The target is a bacterial plasmid stabilization protein: MPAYKVSITSAAERDIDESVKYICRDNTAAADKWLREILDRIAFLEKFPARAPRIPEFSAVGEDYRHLVFRNHRIVFRIKGKAVIVMRVVHSARLLELDEHRE

The starting binder is a nanobody, numbered sequentially along its chain: QVQLQESGGGLVQAGGSLRLSCTVSGRISRMSMFGWFRQAAGKGREFVAAMIAGGSKTYHTDSVKGRFTISKDSAKNTMYLQMNSLKPEDTAVYYCAHDLLRNLDVDPEYFENWGQGTQVTVSS

Folding the sequences together gives this model.
């Protein structure tokens, strides 16, 4: 069975770096563990990325966006053919605060 | 600006073991992929093993699975290739390589930084 080819956008790379720096302010060991777990989840997308839940709001125009939730973060990725592209890695509380301000 | 230096190569009899080291200097992003490649005389450079520096994922070519293990010691900034049950066909120059983690792919074209290589010779 062919594996998916996984890539990471510059935006997702910056997201990860920002989160590592934020966690490092309090606990370097926690930042190391968080990064290892995020990278392991990203690497696992080589196998069965379509098992992750779709993000319905982004699927309307032929784009297959999905996410993995891990701790207080979401790994947002899209599937296109045999490619998996990690688009963003965002803190879930940040997104919830933005949605609340809209109402 | 990652710089790589291999050591630990040499002559060993078939069935023997060697451990190669790759000392890494400069600032190391944990968003990196490190790999071991080898080049036998008259052949192209082929993938042997790789790892994601900040993660737990490792990769091995089929011919070395169960015999070779890639690992690291973060305190020493050193990556290792433990080679057990060596065979004459493992004879090659072994290179360590590094790239920033943008593609989870072990094709040598994705690796920007290379060491100078260390010779491994396995006699019958």
């Amino acid at each position: 069975m062919p594996a998916y080819k996984v890539s990471i956008t510059s935006a997702a790379e910056r997201d990860i770096d920002e989160s590592v720096k934020y966690i490092c302010r309090d606990n370097t060991a926690a930042a190391d563990k968080w990064l290892r777990e995020i990278l392991d989840r990203i690497a696992f997308l080589e196998k069965f990325p379509a098992r992750a839940p779709r993000i319905p709001e982004f699927s309307a125009v032929g784009e297959d966006y999905r996410h993995l939730v891990f701790r207080n973060h979401r790994i947002v990725f899209r599937i296109k053919g045999k490619a998996v592209i990690v688009m963003r890695v965002v803190h879930s509380a940040r997104l919830l605060e933005l949605d609340e301000h809209r109402e | 600006q990652v710089q790589l230096q291999e050591s630990g190569g040499g002559l060993v009899q078939a069935g023997g073991s060697l451990r190669l080291s790759c000392t890494v200097s400069g600032r190391i992003s944990r968003m990196s992929m490190f790999g071991w490649f080898r080049q036998a005389a008259g052949k192209g450079r082929e993938f042997v093993a790789a790892m994601i520096a900040g993660g737990s994922k490792t990769y091995h070519t089929d011919s070395v699975k169960g015999r070779f293990t890639i690992s690291k010691d973060s305190a020493k900034n050193t990556m290792y290739l433990q080679m057990n049950s060596l065979k004459p066909e493992d004879t090659a120059v072994y290179y360590c390589a590094h790239d920033l983690l943008r593609n989870l792919d072990v094709d040598p074209e994705y690796f920007e930084n290379w060491g100078q290589g260390t010779q491994v010779t396995v006699s019958s």

Every structure and every effect on binding described here is a computer prediction, not a measurement.

What does R30→L/D107→G, in the binder's CDR1 and CDR3 loops, do to the starting design? Computed binding goes down. Leucine keeps arginine's contact with target L35 but, being uncharged, loses the salt bridge to target D32. Position 107 has no lasting contact either way. The start remains the parent sequence, the best design so far, on which each step builds.

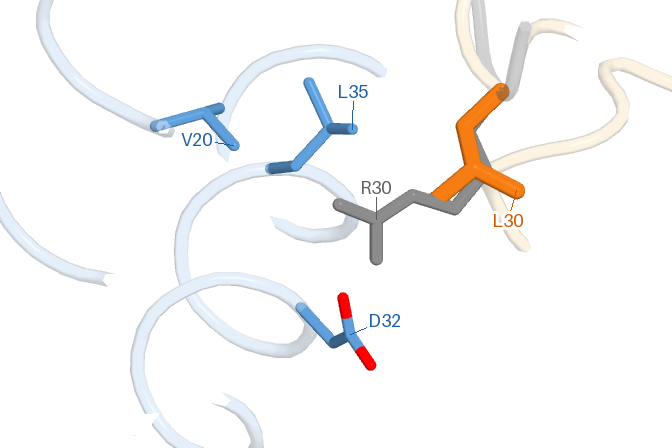
R30→L beside target V20, D32 and L35, with the old side chain gray, the new one orange and target residues blue. The close-ups each come from a single predicted structure, whose polar contacts are dashed; only those that persist from model to model count as bonds in the text.

How does I52→L/Y59→L, both in CDR2, fare? Computed binding goes down sharply, and no reliable pose emerges. In the parent sequence, I52 only grazes the target, while Y59 rests against target E46 and hydrogen-bonds to it. Leucine has no hydroxyl to offer that carboxylate, making Y59→L the likelier culprit.

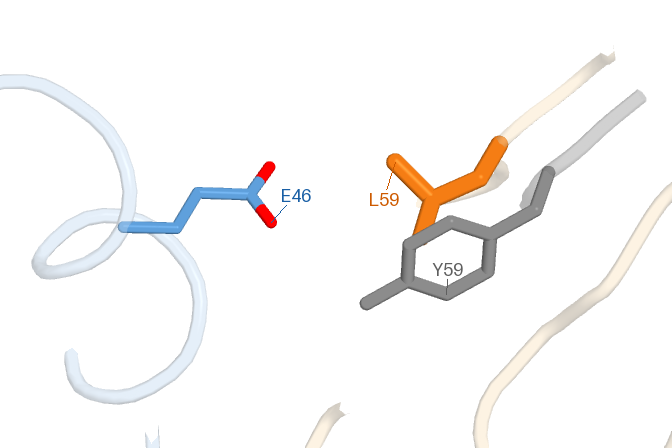
Y59→L beside target E46.

What about M31→I in CDR1 with D99→T/L100→R/N103→S in CDR3? Computed binding goes up, and this becomes the parent sequence. R100 forms a salt bridge with target E13, where leucine had no stable contact. I31 keeps methionine's contact with target I16 and trades L39 for D17. Position 99 stays out of contact, and 103 still brushes target V6 and S7. The new charge pair is a plausible cause, though no mutation is tested alone.

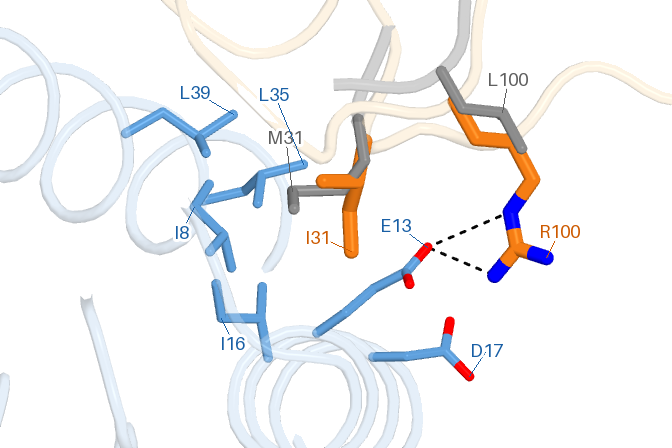
M31→I/L100→R among target E13, I16, D17 and L39.

What follows from I31→V/Y59→H/S103→D/L104→T, spanning all three loops? A large drop in computed binding follows, with no trustworthy pose. The parent's L104 makes a backbone hydrogen bond with target V6 and lays its side chain against V6, A43 and E46, bridging a strand and a helix. Smaller, polar threonine probably fills that space poorly, but the simultaneous loss of Y59 and the other mutations could also matter.

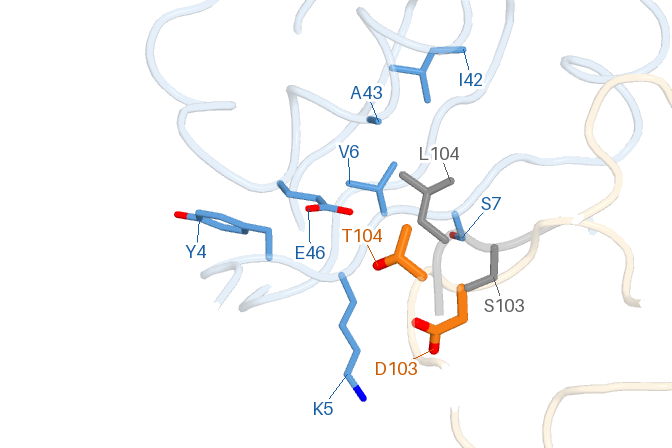
S103→D/L104→T near target V6, S7, A43 and E46.

Suppose aromatic rings enter CDR1 and CDR2 through R30→F/G54→Y? Computed binding stays about level, and the parent sequence is kept. F30 gives up the salt bridge to target D32, retains target V20 and L35, and adds D17. Y54 leans on target L35, and binder S29 gains a hydrogen bond to target E13. These gains may roughly offset the lost charge pair.

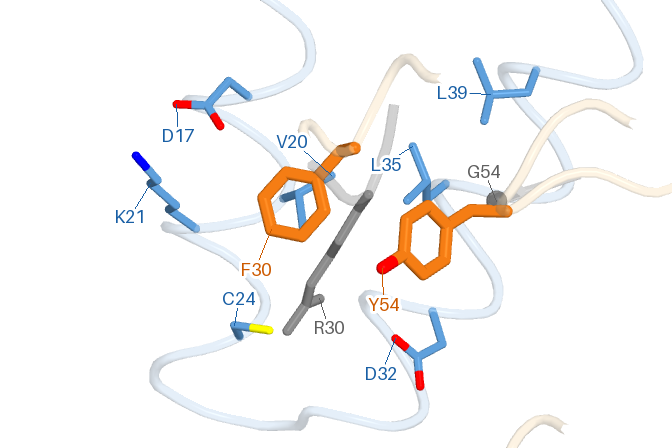
R30→F/G54→Y with target D17, V20, D32 and L35.

Where does Y59→L/S103→R, in CDR2 and CDR3, lead? Computed binding goes far down. L59 loses tyrosine's hold on target E46, and R103 merely skims target V6 and S7, as serine does. Binder K57 picks up a salt bridge to E46, which apparently cannot replace the tyrosine's packing and hydrogen bond.

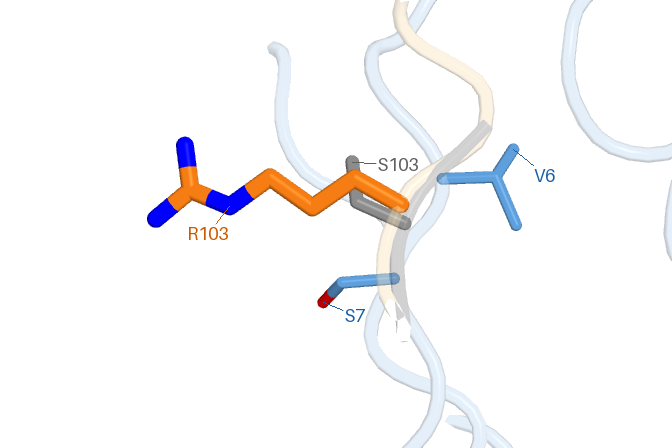
S103→R beside target V6 and S7.

How do the same loops take S56→P/Y59→L/R100→T/L104→I? The result is a steep fall in computed binding. Proline, lacking a hydroxyl and a backbone NH, loses S56's hydrogen bonds to target D40. L59 again misses target E46, and T100 cannot form the salt bridge with target E13. I104 still packs into its site but loses the backbone bond to target V6. Some new CDR1 packing seems unable to cover so many polar losses.

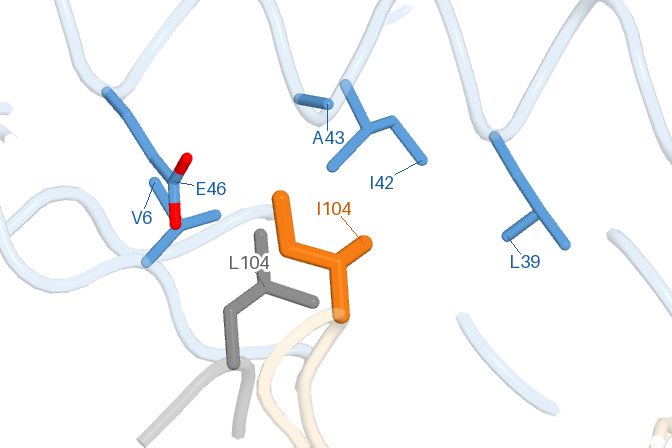
L104→I among target V6, I42, A43 and E46.

What does R30→L/D107→G do in the present parent sequence? This time computed binding goes up, and both mutations are carried forward. L30 keeps target L35 while losing V20 and the D32 salt bridge, and G107 makes no lasting contact. The contacts do not explain the gain. Since the same pair is unfavorable in the first step, its effect evidently depends on the mutations adopted in between.

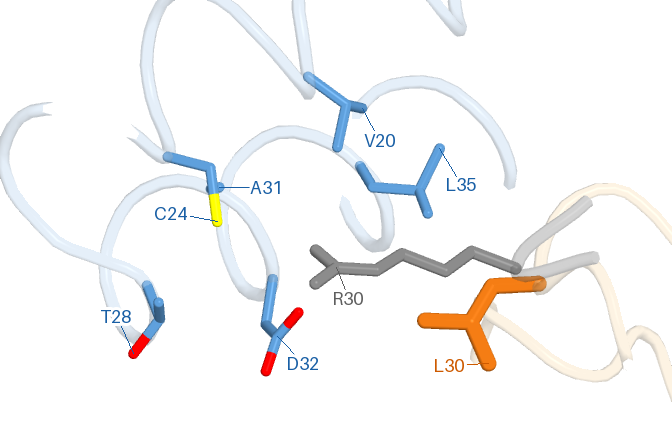
R30→L near target V20, D32 and L35.

What comes of R100→D/L104→I within CDR3? Computed binding goes down heavily, leaving no dependable pose. R100 only grazes target E13 in this parent, but aspartate would put a negative charge near that glutamate. Isoleucine branches closer to the backbone than leucine and may again disturb the bond to target V6.

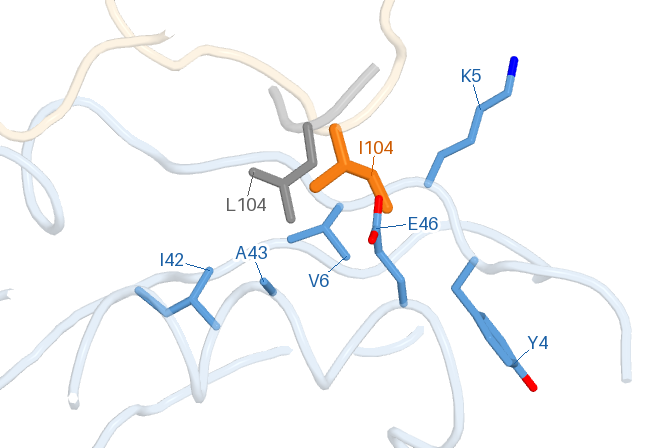
L104→I near target V6, A43 and E46, with the variant laid onto the parent's pose.

And G54→M/S56→K in CDR2 with R100→H/S103→H in CDR3? Computed binding goes down, and the binder shifts. M54 packs against target V20, A31, D32 and L35, and H100 against target E13. However, K56 loses serine's hydrogen bonds to target D40, and H103 loses the one S103 makes to the target V6 backbone in this parent. Binder I52 and K57 also leave target L39 and A43. The new packing appears to be worth less than the arrangement it displaces.

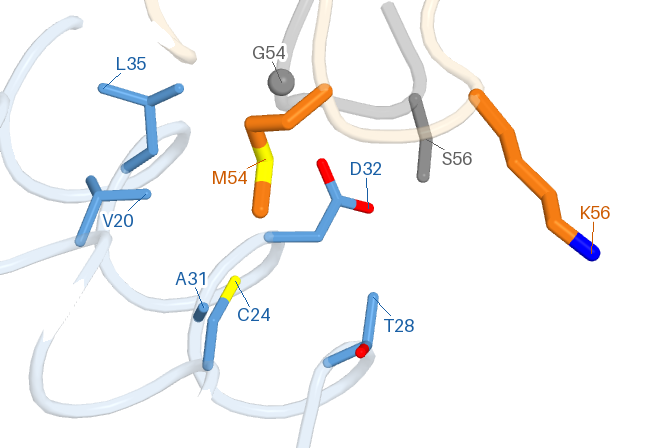
G54→M/S56→K near target V20, A31, D32 and L35, with the parent laid onto the new pose.

What is the effect of L30→F/R102→H, in CDR1 and CDR3? Down goes computed binding, by a wide margin. F30 moves from target L35 to D17 and V20. H102 preserves the backbone bond with target I8 but loses the salt bridge to target E13, as suits a shorter, mostly neutral side chain. Because F30 appears earlier in a neutral step, suspicion falls more on R102→H.

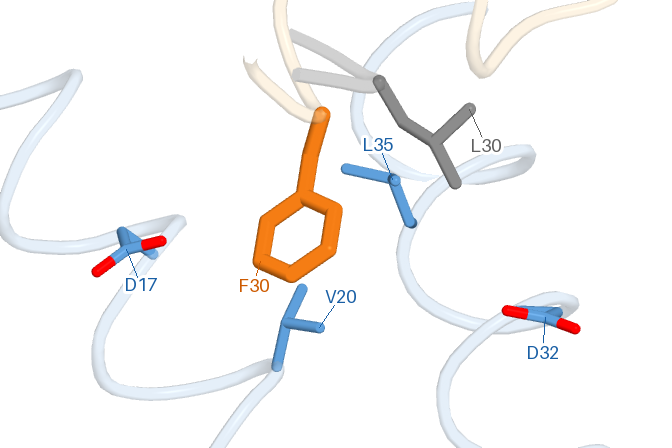
L30→F with target D17, V20 and L35.

How does G54→Y/G55→K/S103→K/D105→N, across CDR2 and CDR3, turn out? Computed binding goes down greatly, and the pose becomes uncertain. The parent's two glycines lie lightly against the target helix around R36 and L39, while S103 bonds to the target V6 backbone and D105 grazes target K5. Y54 is tolerated earlier, so crowding or charge from the lysines may matter more.

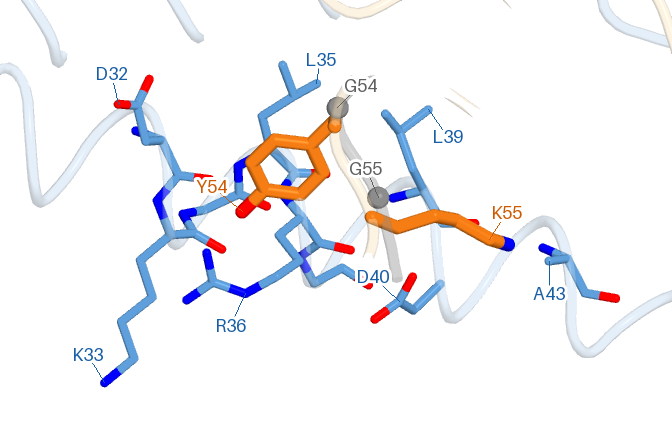
G54→Y/G55→K near target L35, R36, L39 and D40, with the variant laid onto the parent's pose.

What happens with I52→Y in CDR2 and S103→F in CDR3? Computed binding goes down a long way, with no credible pose. I52 normally sits against target L39. Both rings add bulk at positions close to the target, and phenylalanine lacks serine's hydroxyl for bonding to the target V6 backbone. Either could upset the fit.

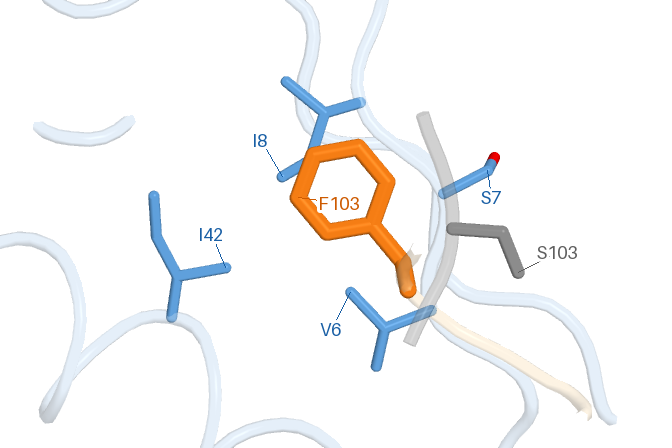
S103→F near target V6, S7 and I8, with the variant laid onto the parent's pose.

What does G54→F/L104→N do in those loops? It sends computed binding far down, again without a reliable pose. Asparagine puts a polar amide where leucine covers target V6 and A43. With a ring at 54 tolerated once already, losing leucine is the more probable cause.

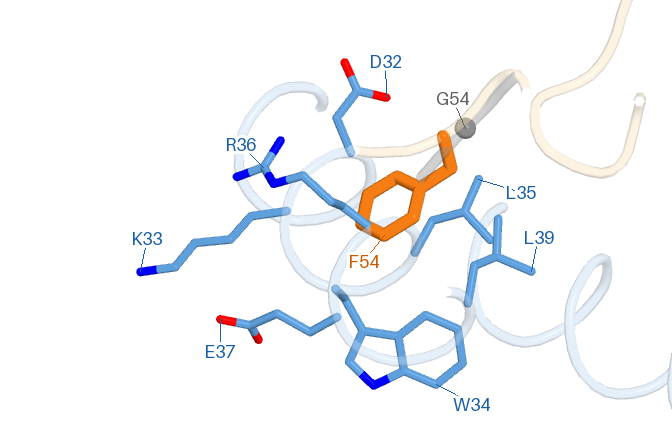
G54→F near target L35, R36 and L39, with the variant laid onto the parent's pose.

How does the binder respond to S56→K/L104→H, also in CDR2 and CDR3? Computed binding goes down, and the binder adopts a different pose. K56 engages target D32 instead of D40. H104 leaves target V6 for a backbone hydrogen bond to E46 and packing on K47. The original residues may therefore help fix the binder's orientation.

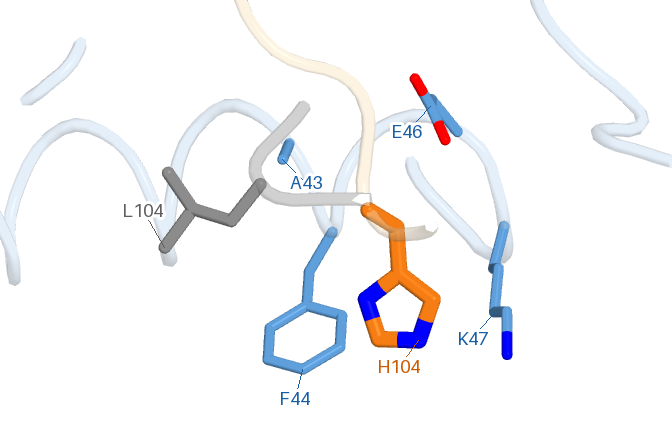
L104→H near target A43, E46 and K47, with the parent laid onto the new pose.

What if CDR1 and CDR3 take I31→M/L104→F? Computed binding goes down markedly. M31 keeps target I16 and swaps E13 and D17 for L39. F104 retains the backbone bond to target V6 and reaches I8 and I42, but leaves E46. Meanwhile, binder I52 and Y59 lose their packing on target L39 and E46, suggesting that the larger ring may nudge CDR2 away.

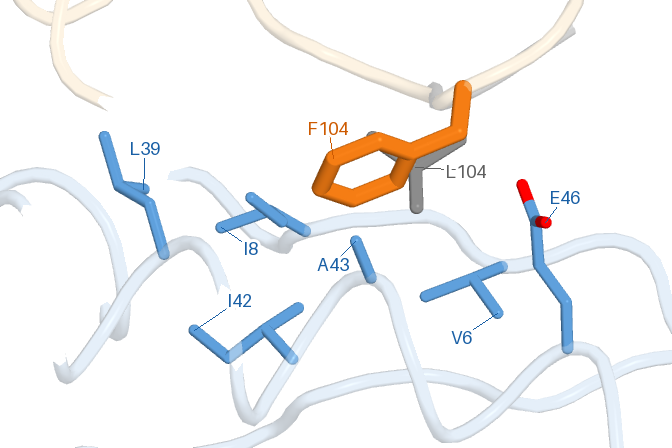
L104→F among target V6, I8, I42, A43 and E46.

What does F34→M/A53→L, in CDR1 and CDR2, bring? Computed binding goes up, and both mutations are kept. Neither position has a lasting target contact before or after, so contacts offer no explanation. Better support for the loops from within the binder is one possibility.

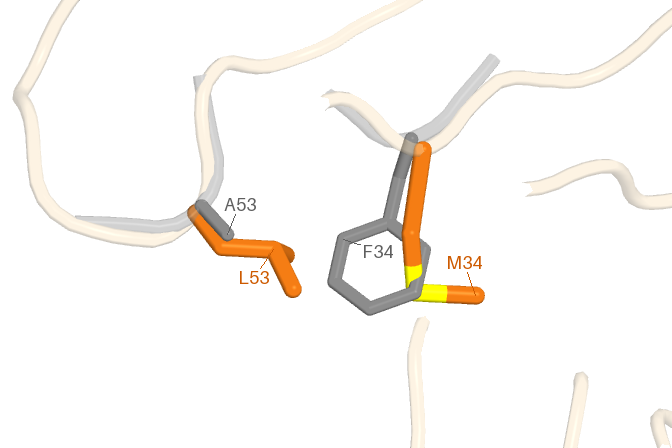
F34→M/A53→L, with no target residue close enough to be drawn.

This last design is the best overall, with a confidently modelled interface and computed binding far above the start. It carries R30→L/M31→I/F34→M/A53→L/D99→T/L100→R/N103→S/D107→G.

Its sequence is: QVQLQESGGGLVQAGGSLRLSCTVSGRISLISMMGWFRQAAGKGREFVAAMILGGSKTYHTDSVKGRFTISKDSAKNTMYLQMNSLKPEDTAVYYCAHTRLRSLDVGPEYFENWGQGTQVTVSS

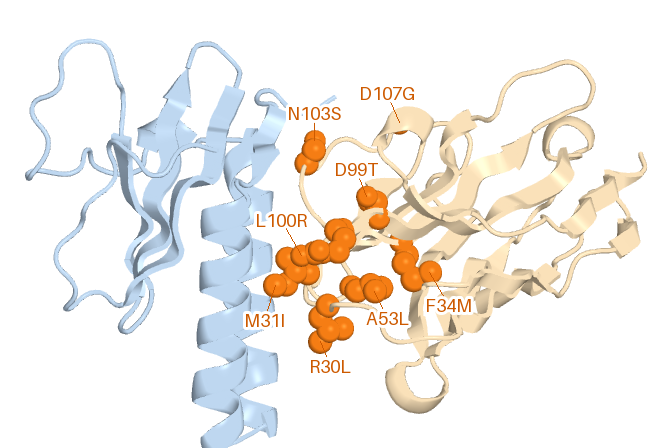
The final complex, with the target pale blue, the binder pale orange and side chains that differ from the start as orange spheres.

The predictions favor a binder whose CDR3 runs along the target strand, with backbone bonds from R102 to target I8 and from L104 to target V6. They favor leucine at 104 against target V6, A43 and E46, a small serine at 103, and arginines at 100 and 102 near target E13, although which one forms the salt bridge varies between models. Binder L101 covers target I8.

Along the target helices, the preferred design offers Y59's ring and hydroxyl to E46, S56's hydrogen bonds to D40, and K57's packing to A43. Aliphatic side chains do the rest, with binder I52 on target L39, I31 on I16 and D17, and L30 on L35. The salt bridge to target D32 is dispensable in this background.

The predictions argue against replacing Y59, S56 or L104, putting bulk or charge at 103, and removing positive charge near target E13. Every step tests several mutations together, so these preferences are inferences, firmest at 59 and 104, where each variant carrying a replacement lowers computed binding.